Amino acid swaps in a minibinder against a universal stress protein

The target is a universal stress protein from Alphaproteobacteria.

Target sequence: MYARILVPVVLDHEPNIEMALEVAHVLLAEGGEITLFHAMEEIPKFVAAQLPAGTIQRSLEEIDARLAAIAKTAGSHVRSASVSGNASHAILDYINEMGADCVIIASHRPGLQDYLLGSTAARVVRHATCSVHVIR

Starting binder sequence: LIEVKRGKNAQVFLLDNGQYIFIYPGDWALLPDGVTEEQVERIFELLENDDPDFDEKLEAILAEN

Here is the predicted structure of the unmutated complex.
């Protein structure tokens, strides 16, 4: 059983979040915590320069609000966080910073960016310093 | 830059260099060169409908190039 479980999430398929939370609750020690975590890959500067002002900020605010709502529904032992940056580095850094002892990855349904840029899940599995539970 | 699609889940822009970018909650995807507007429309609909076969259909669409 684990004390601090990290659940990296992609919102393009909400049933994966529900499944990951179910698995997390099975693996969670009494009094443990779950964190829903999203890392938005940093957009290239030449693209960012063209976008209407506030486009990226609104995207971050929307994912943050969606994760917070899911966490609130799931209970007081569930919290949420979102950051921007290199996705696999952000997840790995967060594992170390928060002392996560398990990360749960739903690799069955990758998002559009993961398909185009490669698998963030594979890098996390390879480099994580904690237990990794992969949902297939 | 031209906003070409706006839905509940995604915005799509055509960049000055001819590439399309999708912006959605917490993420983005820059499509490779040569992806057509017709392909973009099909990908957009997959995202807006939360298609359960998204991965297979996306792969098929991009393989057309």
């Amino acid at each position: 059983m684990y004390a601090r479980i990290l659940v990296p999430v992609v919102l393009d398929h909400e049933p994966n979040i529900e499944m990951a939370l179910e698995v997390a609750h099975v693996l969670l020690a009494e009094g443990g915590e779950i964190t829903l975590f999203h890392a938005m890959e940093e957009i290239p500067k030449f693209v960012a320069a063209q976008l209407p002002a506030g486009t990226i900020q609104r995207s971050l605010e929307e994912i943050d609000a969606r994760l917070a709502a899911i966490a609130k529904t799931a209970g007081s032992h569930v919290r949420s966080a979102s950051v921007s940056g290199n996705a696999s580095h952000a997840i790995l850094d967060y594992i170390n910073e928060m002392g996560a002892d398990c990360v749960i990855i739903a690799s069955h349904r990758p998002g559009l960016q993961d398909y185009l840029l490669g698998s963030t899940a594979a890098r996390v599995v390879r480099h994580a310093t904690c237990s990794v539970h992969v949902i297939r | 830059l031209i906003e070409v699609k706006r839905g509940k889940n995604a915005q799509v822009f055509l960049l000055d260099n001819g590439q399309y970018i999708f912006i959605y909650p917490g993420d983005w995807a820059l499509l490779p060169d040569g992806v057509t507007e017709e392909q973009v429309e099909r990908i957009f609909e997959l995202l807006e409908n939360d298609d359960p076969d998204f991965d297979e259909k996306l792969e098929a669409i991009l393989a057309e190039n």

All structures and binding effects described here, however plausible, are computed and not measured.

Mutant 1. The starting binder is the first parent, and the swaps are aspartate 16 to lysine and aspartate 55 to serine. Asp16 lies against target Gln50 and hydrogen-bonds to it through the backbone, while Asp55 touches target Arg109 and Pro110. The pair is predicted to keep affinity near the parent's level and is not retained. Ser55 touches only Pro110. Lys16 preserves both interactions with Gln50, probably because a backbone bond depends little on side-chain charge.

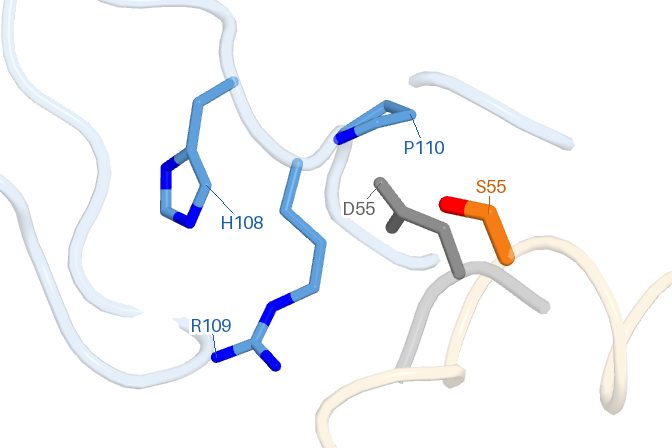
Aspartate 55 to serine near target His108, Arg109 and Pro110, with the old side chain gray, the new one orange and target residues blue. In every panel, a dashed line is a polar contact in that particular model; the description keeps to bonds found in a majority of the models.

Mutant 2. The swap is isoleucine 21 to valine, in the third strand, where Ile21 rests on target Ile43 and Val47. Predicted binding is higher, and this mutant becomes the parent. Val21 touches only Val47, and binder Leu30 now meets target Phe46. Trimming one carbon may let the sheet settle more comfortably against this hydrophobic patch.

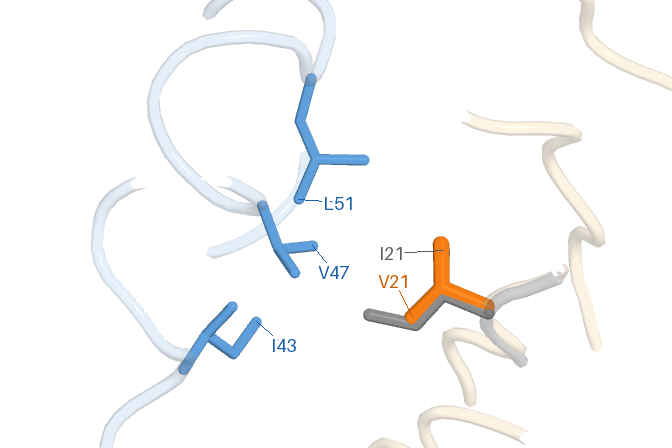
Isoleucine 21 to valine, with target Ile43, Val47 and Leu51.

Mutant 3. The swaps are phenylalanine 44 to tyrosine and aspartate 55 to arginine, one in each binder helix. Phe44 has no stable contact with the target, and Asp55 now only grazes target Pro110. With both made, recognition is expected to continue essentially unaltered, so the parent stands. Tyr44 also stays out of the interface, while Arg55 forms a salt bridge with target Asp12. An exposed ion pair may do little more than repay the cost of displacing water.

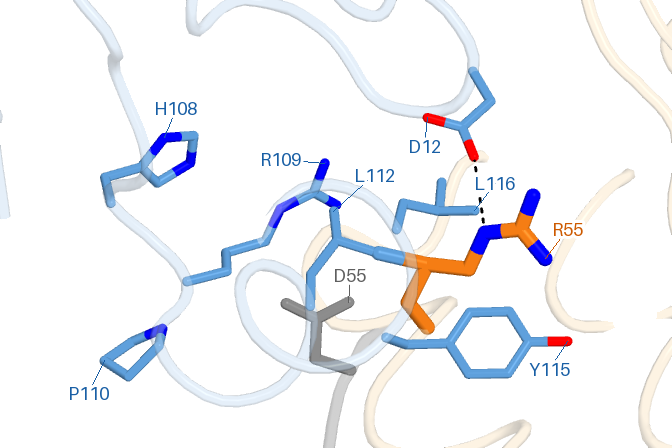
Aspartate 55 to arginine, with target residues including Asp12, Arg109 and Pro110.

Mutant 4. The swaps are leucine 15 to tyrosine and aspartate 16 to glutamate. Leu15, in the second strand, sits on target Val47 and Gln50, and Asp16 makes its backbone bond to Gln50. Computed affinity falls sharply relative to the parent, and both swaps are discarded. No reliable binding arrangement emerges, so contacts cannot explain the loss. The bulky ring is a plausible cause, although this pair does not isolate it.

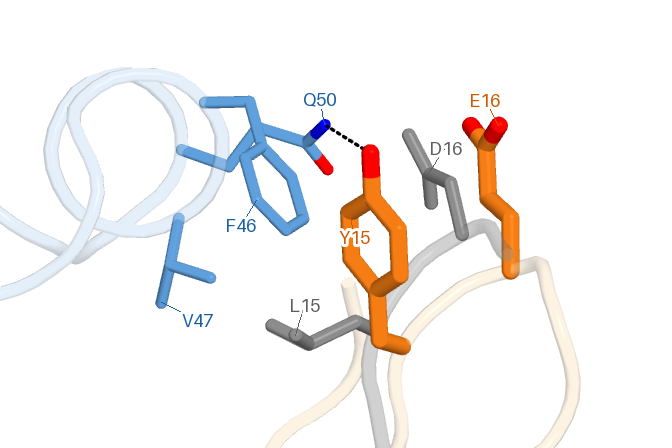
Leucine 15 to tyrosine and aspartate 16 to glutamate, with target Phe46, Val47 and Gln50.

Mutant 5. The swaps are aspartate 50 to arginine and aspartate 55 to arginine. Asp50, in a loop, has no lasting target contact, and Asp55 brushes target Pro110. Together they raise predicted affinity above the parent's, and both are carried forward. Arg50 forms a salt bridge with target Glu14, despite lying near target Arg66, and Arg55 pairs with target Asp12. Binder Pro52 gains a backbone hydrogen bond to target His13. Replacing two acids with bases probably suits this acidic target loop. Since Arg55 brought no evident gain in mutant 3, Arg50 or the combination is the likelier source.

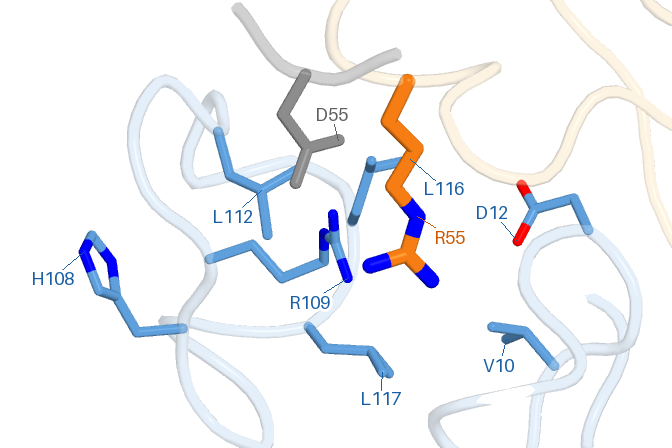
Aspartate 55 to arginine, with target residues including Val10, Asp12 and Arg109.

Mutant 6. The swaps are aspartate 27 to glycine and alanine 29 to valine, both in the fourth strand. Asp27 sits near the like charge of target Asp12, and Ala29 has no persistent contact in this parent. For the pair, modelled binding is higher, making this the new parent. Gly27 lightly touches target Met40 and Ser59, while Val29 makes no regular contact. Binder Arg50 gives up Glu14 and lies against target His13 and Asp12. Binder Pro52 trades its hydrogen bond for contact with target Pro15, and binder Phe54 reaches target Leu11. Relief of charge repulsion may contribute, as may valine's preference for strands, but the two are not separated.

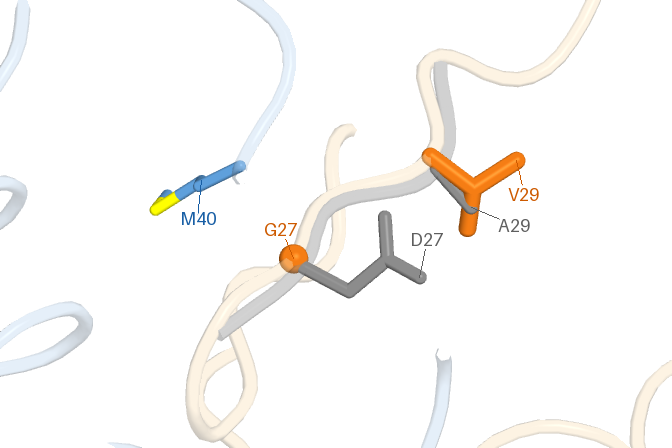
Aspartate 27 to glycine and alanine 29 to valine, with target Met40.

Mutant 7. The swaps are leucine 1 to proline and leucine 15 to alanine. Leu1 touches target Gln50 and Pro52, and Leu15 covers target Val47 and Gln50. Should both be made, recognition is predicted to deteriorate severely, and neither is kept. The binder shifts on the target. Pro1 adds contact with target Leu51, but Ala15 no longer reaches Val47, and binder Asp16 loses its hold on Gln50. Alanine may be too small to seat this strand, though the proline could share responsibility.

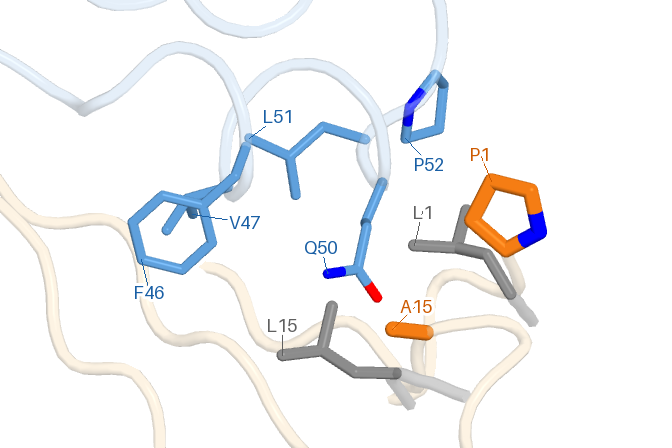
Leucine 1 to proline and leucine 15 to alanine, with target Phe46, Val47, Gln50, Leu51 and Pro52.

Mutant 8. The swap is leucine 15 to tyrosine alone, again replacing the side chain on target Val47 and Gln50. Predicted affinity is greatly decreased, and the parent is unchanged. Tyr15 touches both residues and even hydrogen-bonds to the Val47 backbone. However, binder Asp16 parts from Gln50, and binder Leu30 from target Phe46. The larger ring probably props its neighbors away from the target, which could also account for mutant 4.

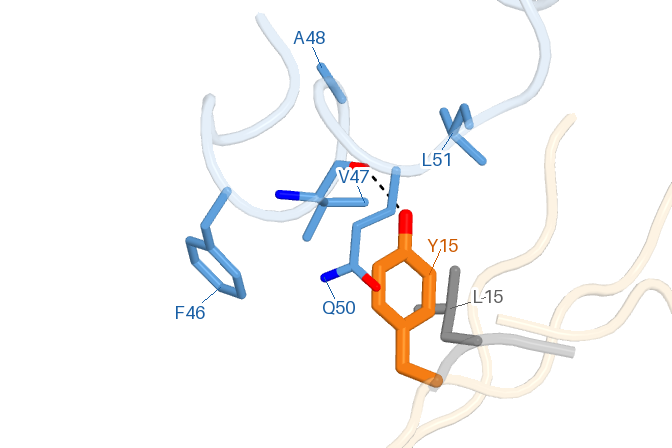
Leucine 15 to tyrosine, with target Phe46, Val47, Ala48, Gln50 and Leu51.

Mutant 9. The swap is tryptophan 28 to methionine, in the fourth strand. Trp28 spans target Glu42, Ile43 and Pro44 and hydrogen-bonds to the backbone of target Glu41. Against the parent, the swap markedly lowers computed affinity and is dropped. Met28 retains only Ile43 and Pro44. Farther off, binder Leu15 loses target Val47, binder Tyr24 loses target Leu11, and the salt bridge from binder Arg50 to target Asp12 breaks. Methionine has neither the broad ring nor the NH donor, which together seem to anchor the wider interface.

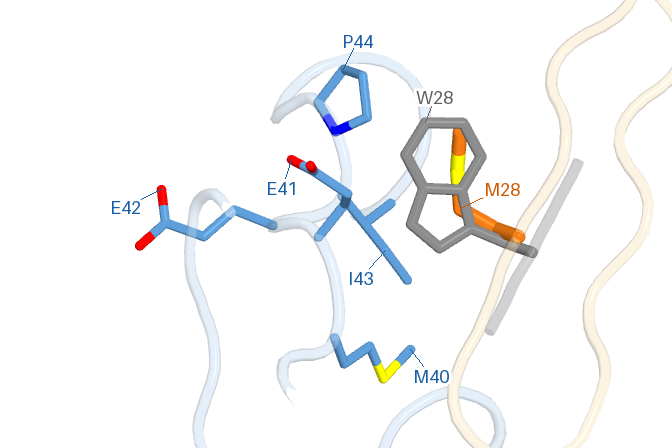
Tryptophan 28 to methionine, with target Met40 through Pro44.

Mutant 10. The swaps are glycine 26 to leucine and proline 52 to tyrosine, both in loops. The Gly26 backbone hydrogen-bonds to target His38 and Ser59, and binder Pro52 rests on target Pro15. Predicted binding is much lower, so the parent remains. Leu26 contacts target Leu11, Asp12 and Arg66 but lacks the glycine's hydrogen bonds, and Tyr52 only skims target Asp12 and Glu14. Binder Asn9 and Pro25 both lose Arg66. A side chain at position 26 probably prevents close backbone approach, although the tyrosine may also do harm.

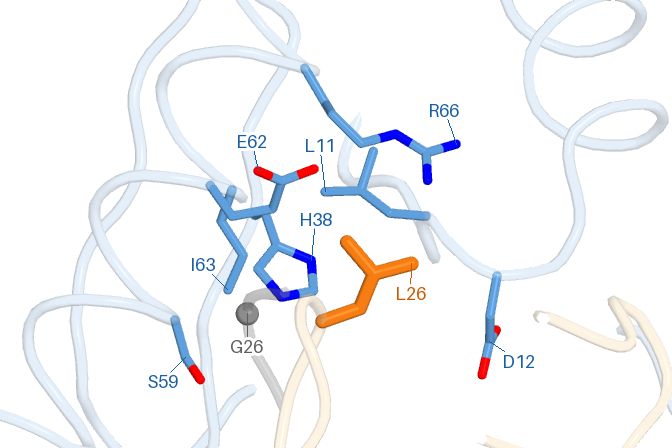
Glycine 26 to leucine, with target residues including Leu11, Asp12, His38, Ser59 and Arg66.

Mutant 11. The swaps are tyrosine 24 to aspartate and arginine 50 to lysine. Tyr24, in the third strand, lies on target Leu11 and makes a backbone bond to target Ser59, while Arg50 pairs with target Asp12 and touches His13. With these swaps, recognition is expected to deteriorate badly, and they are set aside. The model cannot place the binder with confidence, leaving no contacts to interpret. Lysine conserves the charge, so exchanging an aromatic ring for an acid beside Leu11 seems the likelier cause.

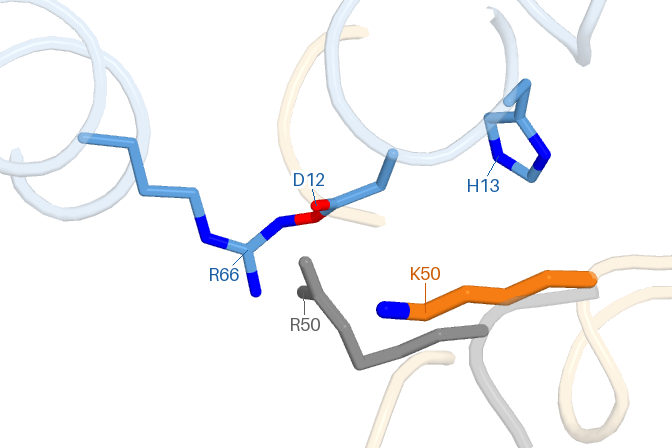
Arginine 50 to lysine, with target Asp12, His13 and Arg66.

Mutant 12. The swaps are phenylalanine 13 to valine and aspartate 16 to threonine. Phe13, in the second strand, covers target Leu51 and Pro52, and Asp16 holds target Gln50. Modelled affinity is decreased relative to the parent, and the pair is not kept. Thr16 maintains the backbone bond, but Val13 reaches only Leu51. Binder Leu30 loses target Phe46, and binder Arg6 comes close to the like charge of target Arg58. Reduced hydrophobic cover at position 13 is a reasonable, though untested, explanation.

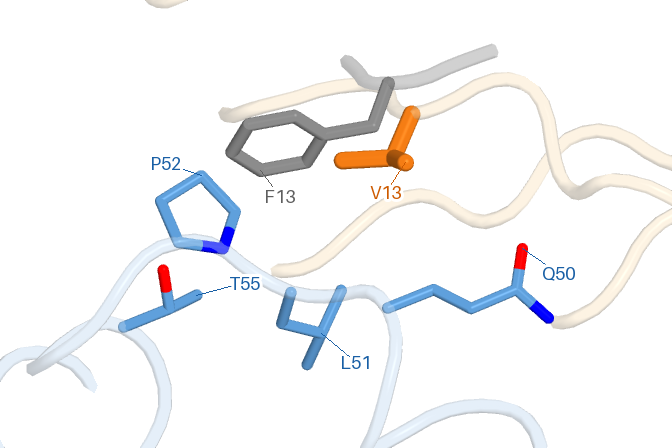
Phenylalanine 13 to valine, with target Gln50, Leu51, Pro52 and Thr55.

Mutant 13. The swaps are isoleucine 23 to alanine and glycine 26 to lysine. Ile23, in the third strand, touches target Thr55, and Gly26 bonds to target His38 and Ser59. The pair lowers predicted affinity far below baseline and is discarded. No trustworthy complex is obtained. Crowding at position 26 would agree with mutant 10, but the shortened side chain at position 23 could matter as well.

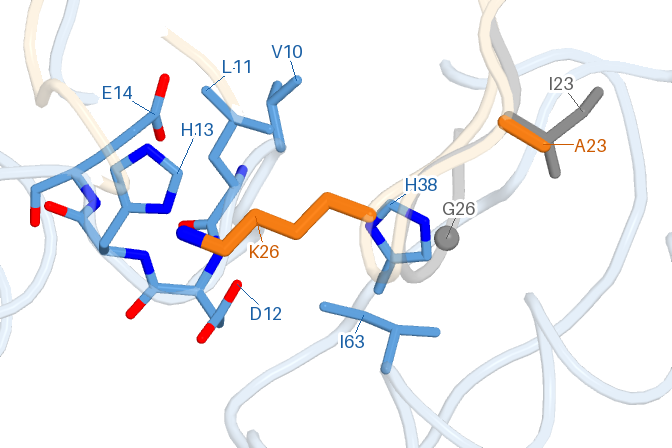
Glycine 26 to lysine and isoleucine 23 to alanine, overlaid on the parent's pose, with target residues including Leu11, Asp12, His38 and Ile63.

Mutant 14. The swaps are glutamine 11 to asparagine and arginine 55 to tryptophan. Gln11, in the second strand, makes marginal contact with target Thr55, and Arg55 now sits near the like charge of target Arg109. Computed binding is about steady, and the parent is retained. Asn11 has no stable contact, while Trp55 lies against target Val10 and Arg109. Mutants carrying serine, arginine and tryptophan at position 55 have each matched their parents, suggesting a permissive site.

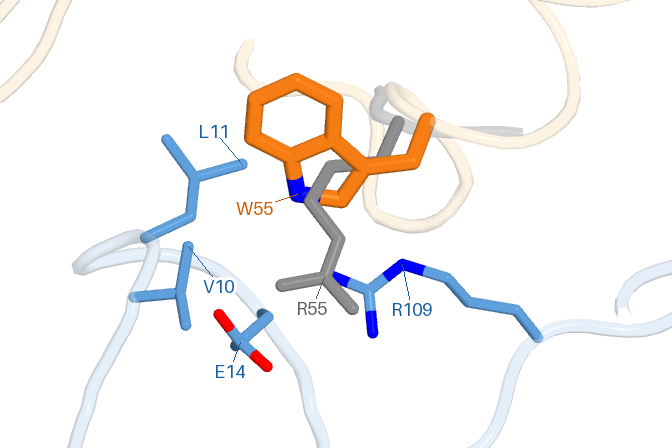
Arginine 55 to tryptophan, with target Val10, Leu11, Glu14 and Arg109.

Mutant 15. The swap is leucine 31 to alanine, at a loop position with no sustained target contact. Should it be made, recognition is predicted to continue much as before, and it is not adopted. Ala31 likewise stays clear of the target, which probably explains the small effect.

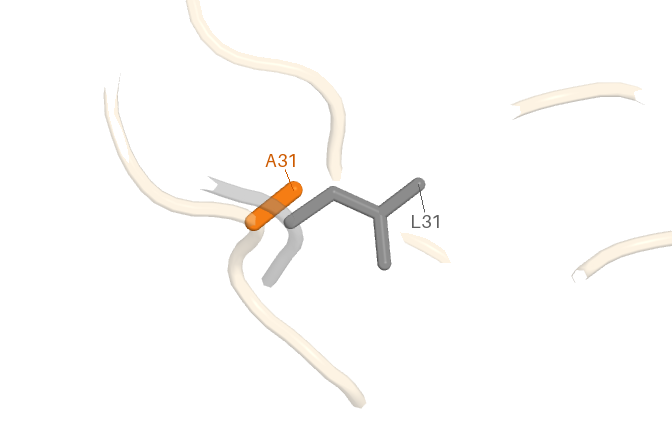
Leucine 31 to alanine, with no target residue near enough to draw.

Mutant 16. The swaps are glutamine 11 to phenylalanine and asparagine 17 to proline. Gln11 just reaches target Thr55, and Asn17, in a loop, grazes target Phe46. Predicted affinity drops steeply relative to the parent, and neither swap is kept. No dependable pose is found, and such light original contacts do not explain the loss. Proline might distort the loop, or phenylalanine might crowd the target helix.

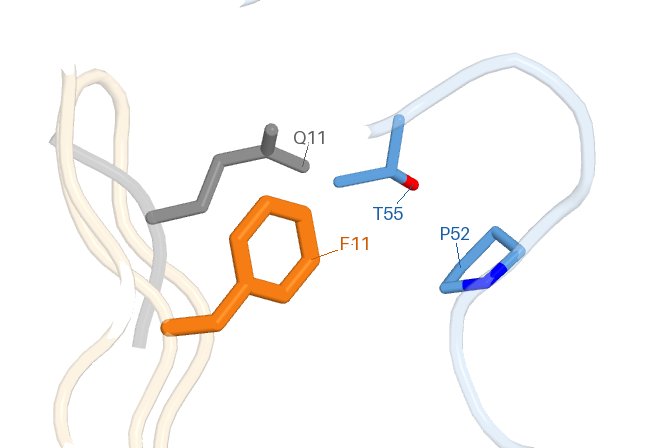
Glutamine 11 to phenylalanine, with target Pro52 and Thr55.

The best design overall is mutant 6, which carries Val21, Gly27, Val29, Arg50 and Arg55. It is predicted to bind far better than the starting binder, with a confidently modelled interface.

Final binder sequence: LIEVKRGKNAQVFLLDNGQYVFIYPGGWVLLPDGVTEEQVERIFELLENRDPDFREKLEAILAEN

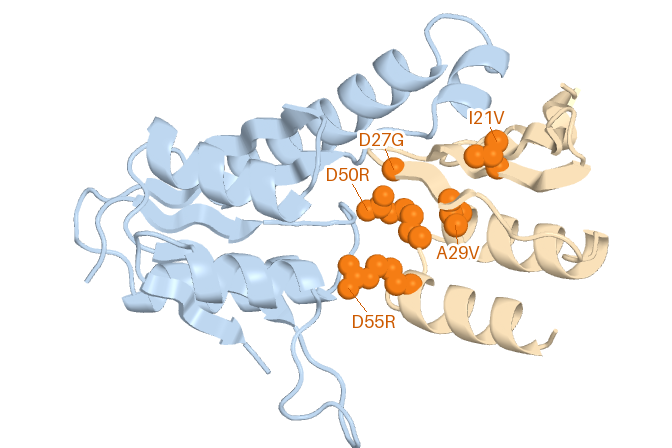
The whole final complex, with the target pale blue, the binder pale orange and side chains that differ from the start as orange spheres.

Against this target, the predictions favor closely fitted hydrophobic side chains over the surface from Ile43 to Pro52. Binder position 28 is best served by tryptophan, with its broad ring and its bond to the target Glu41 backbone. Position 15 suits leucine, position 21 prefers valine to isoleucine, and Leu30 covers target Phe46. Paired swaps suggest, less firmly, keeping aromatic rings at 13 and 24, isoleucine at 23, and glycine at 26, whose backbone meets target His38 and Ser59.

Near target Asp12 and Glu14, the predictions favor removing binder acids and placing arginine at 50. Position 55 appears tolerant, as does 16 while its backbone bond to target Gln50 survives, and 31 can be shortened. The changes to avoid are a large ring at 15, methionine at 28 and probably any bulky side chain at 26, along with alanine at 15, an acid at 24, and phenylalanine at 11 combined with proline at 17. A new contact is not enough to improve predicted binding, especially when it displaces those already in place.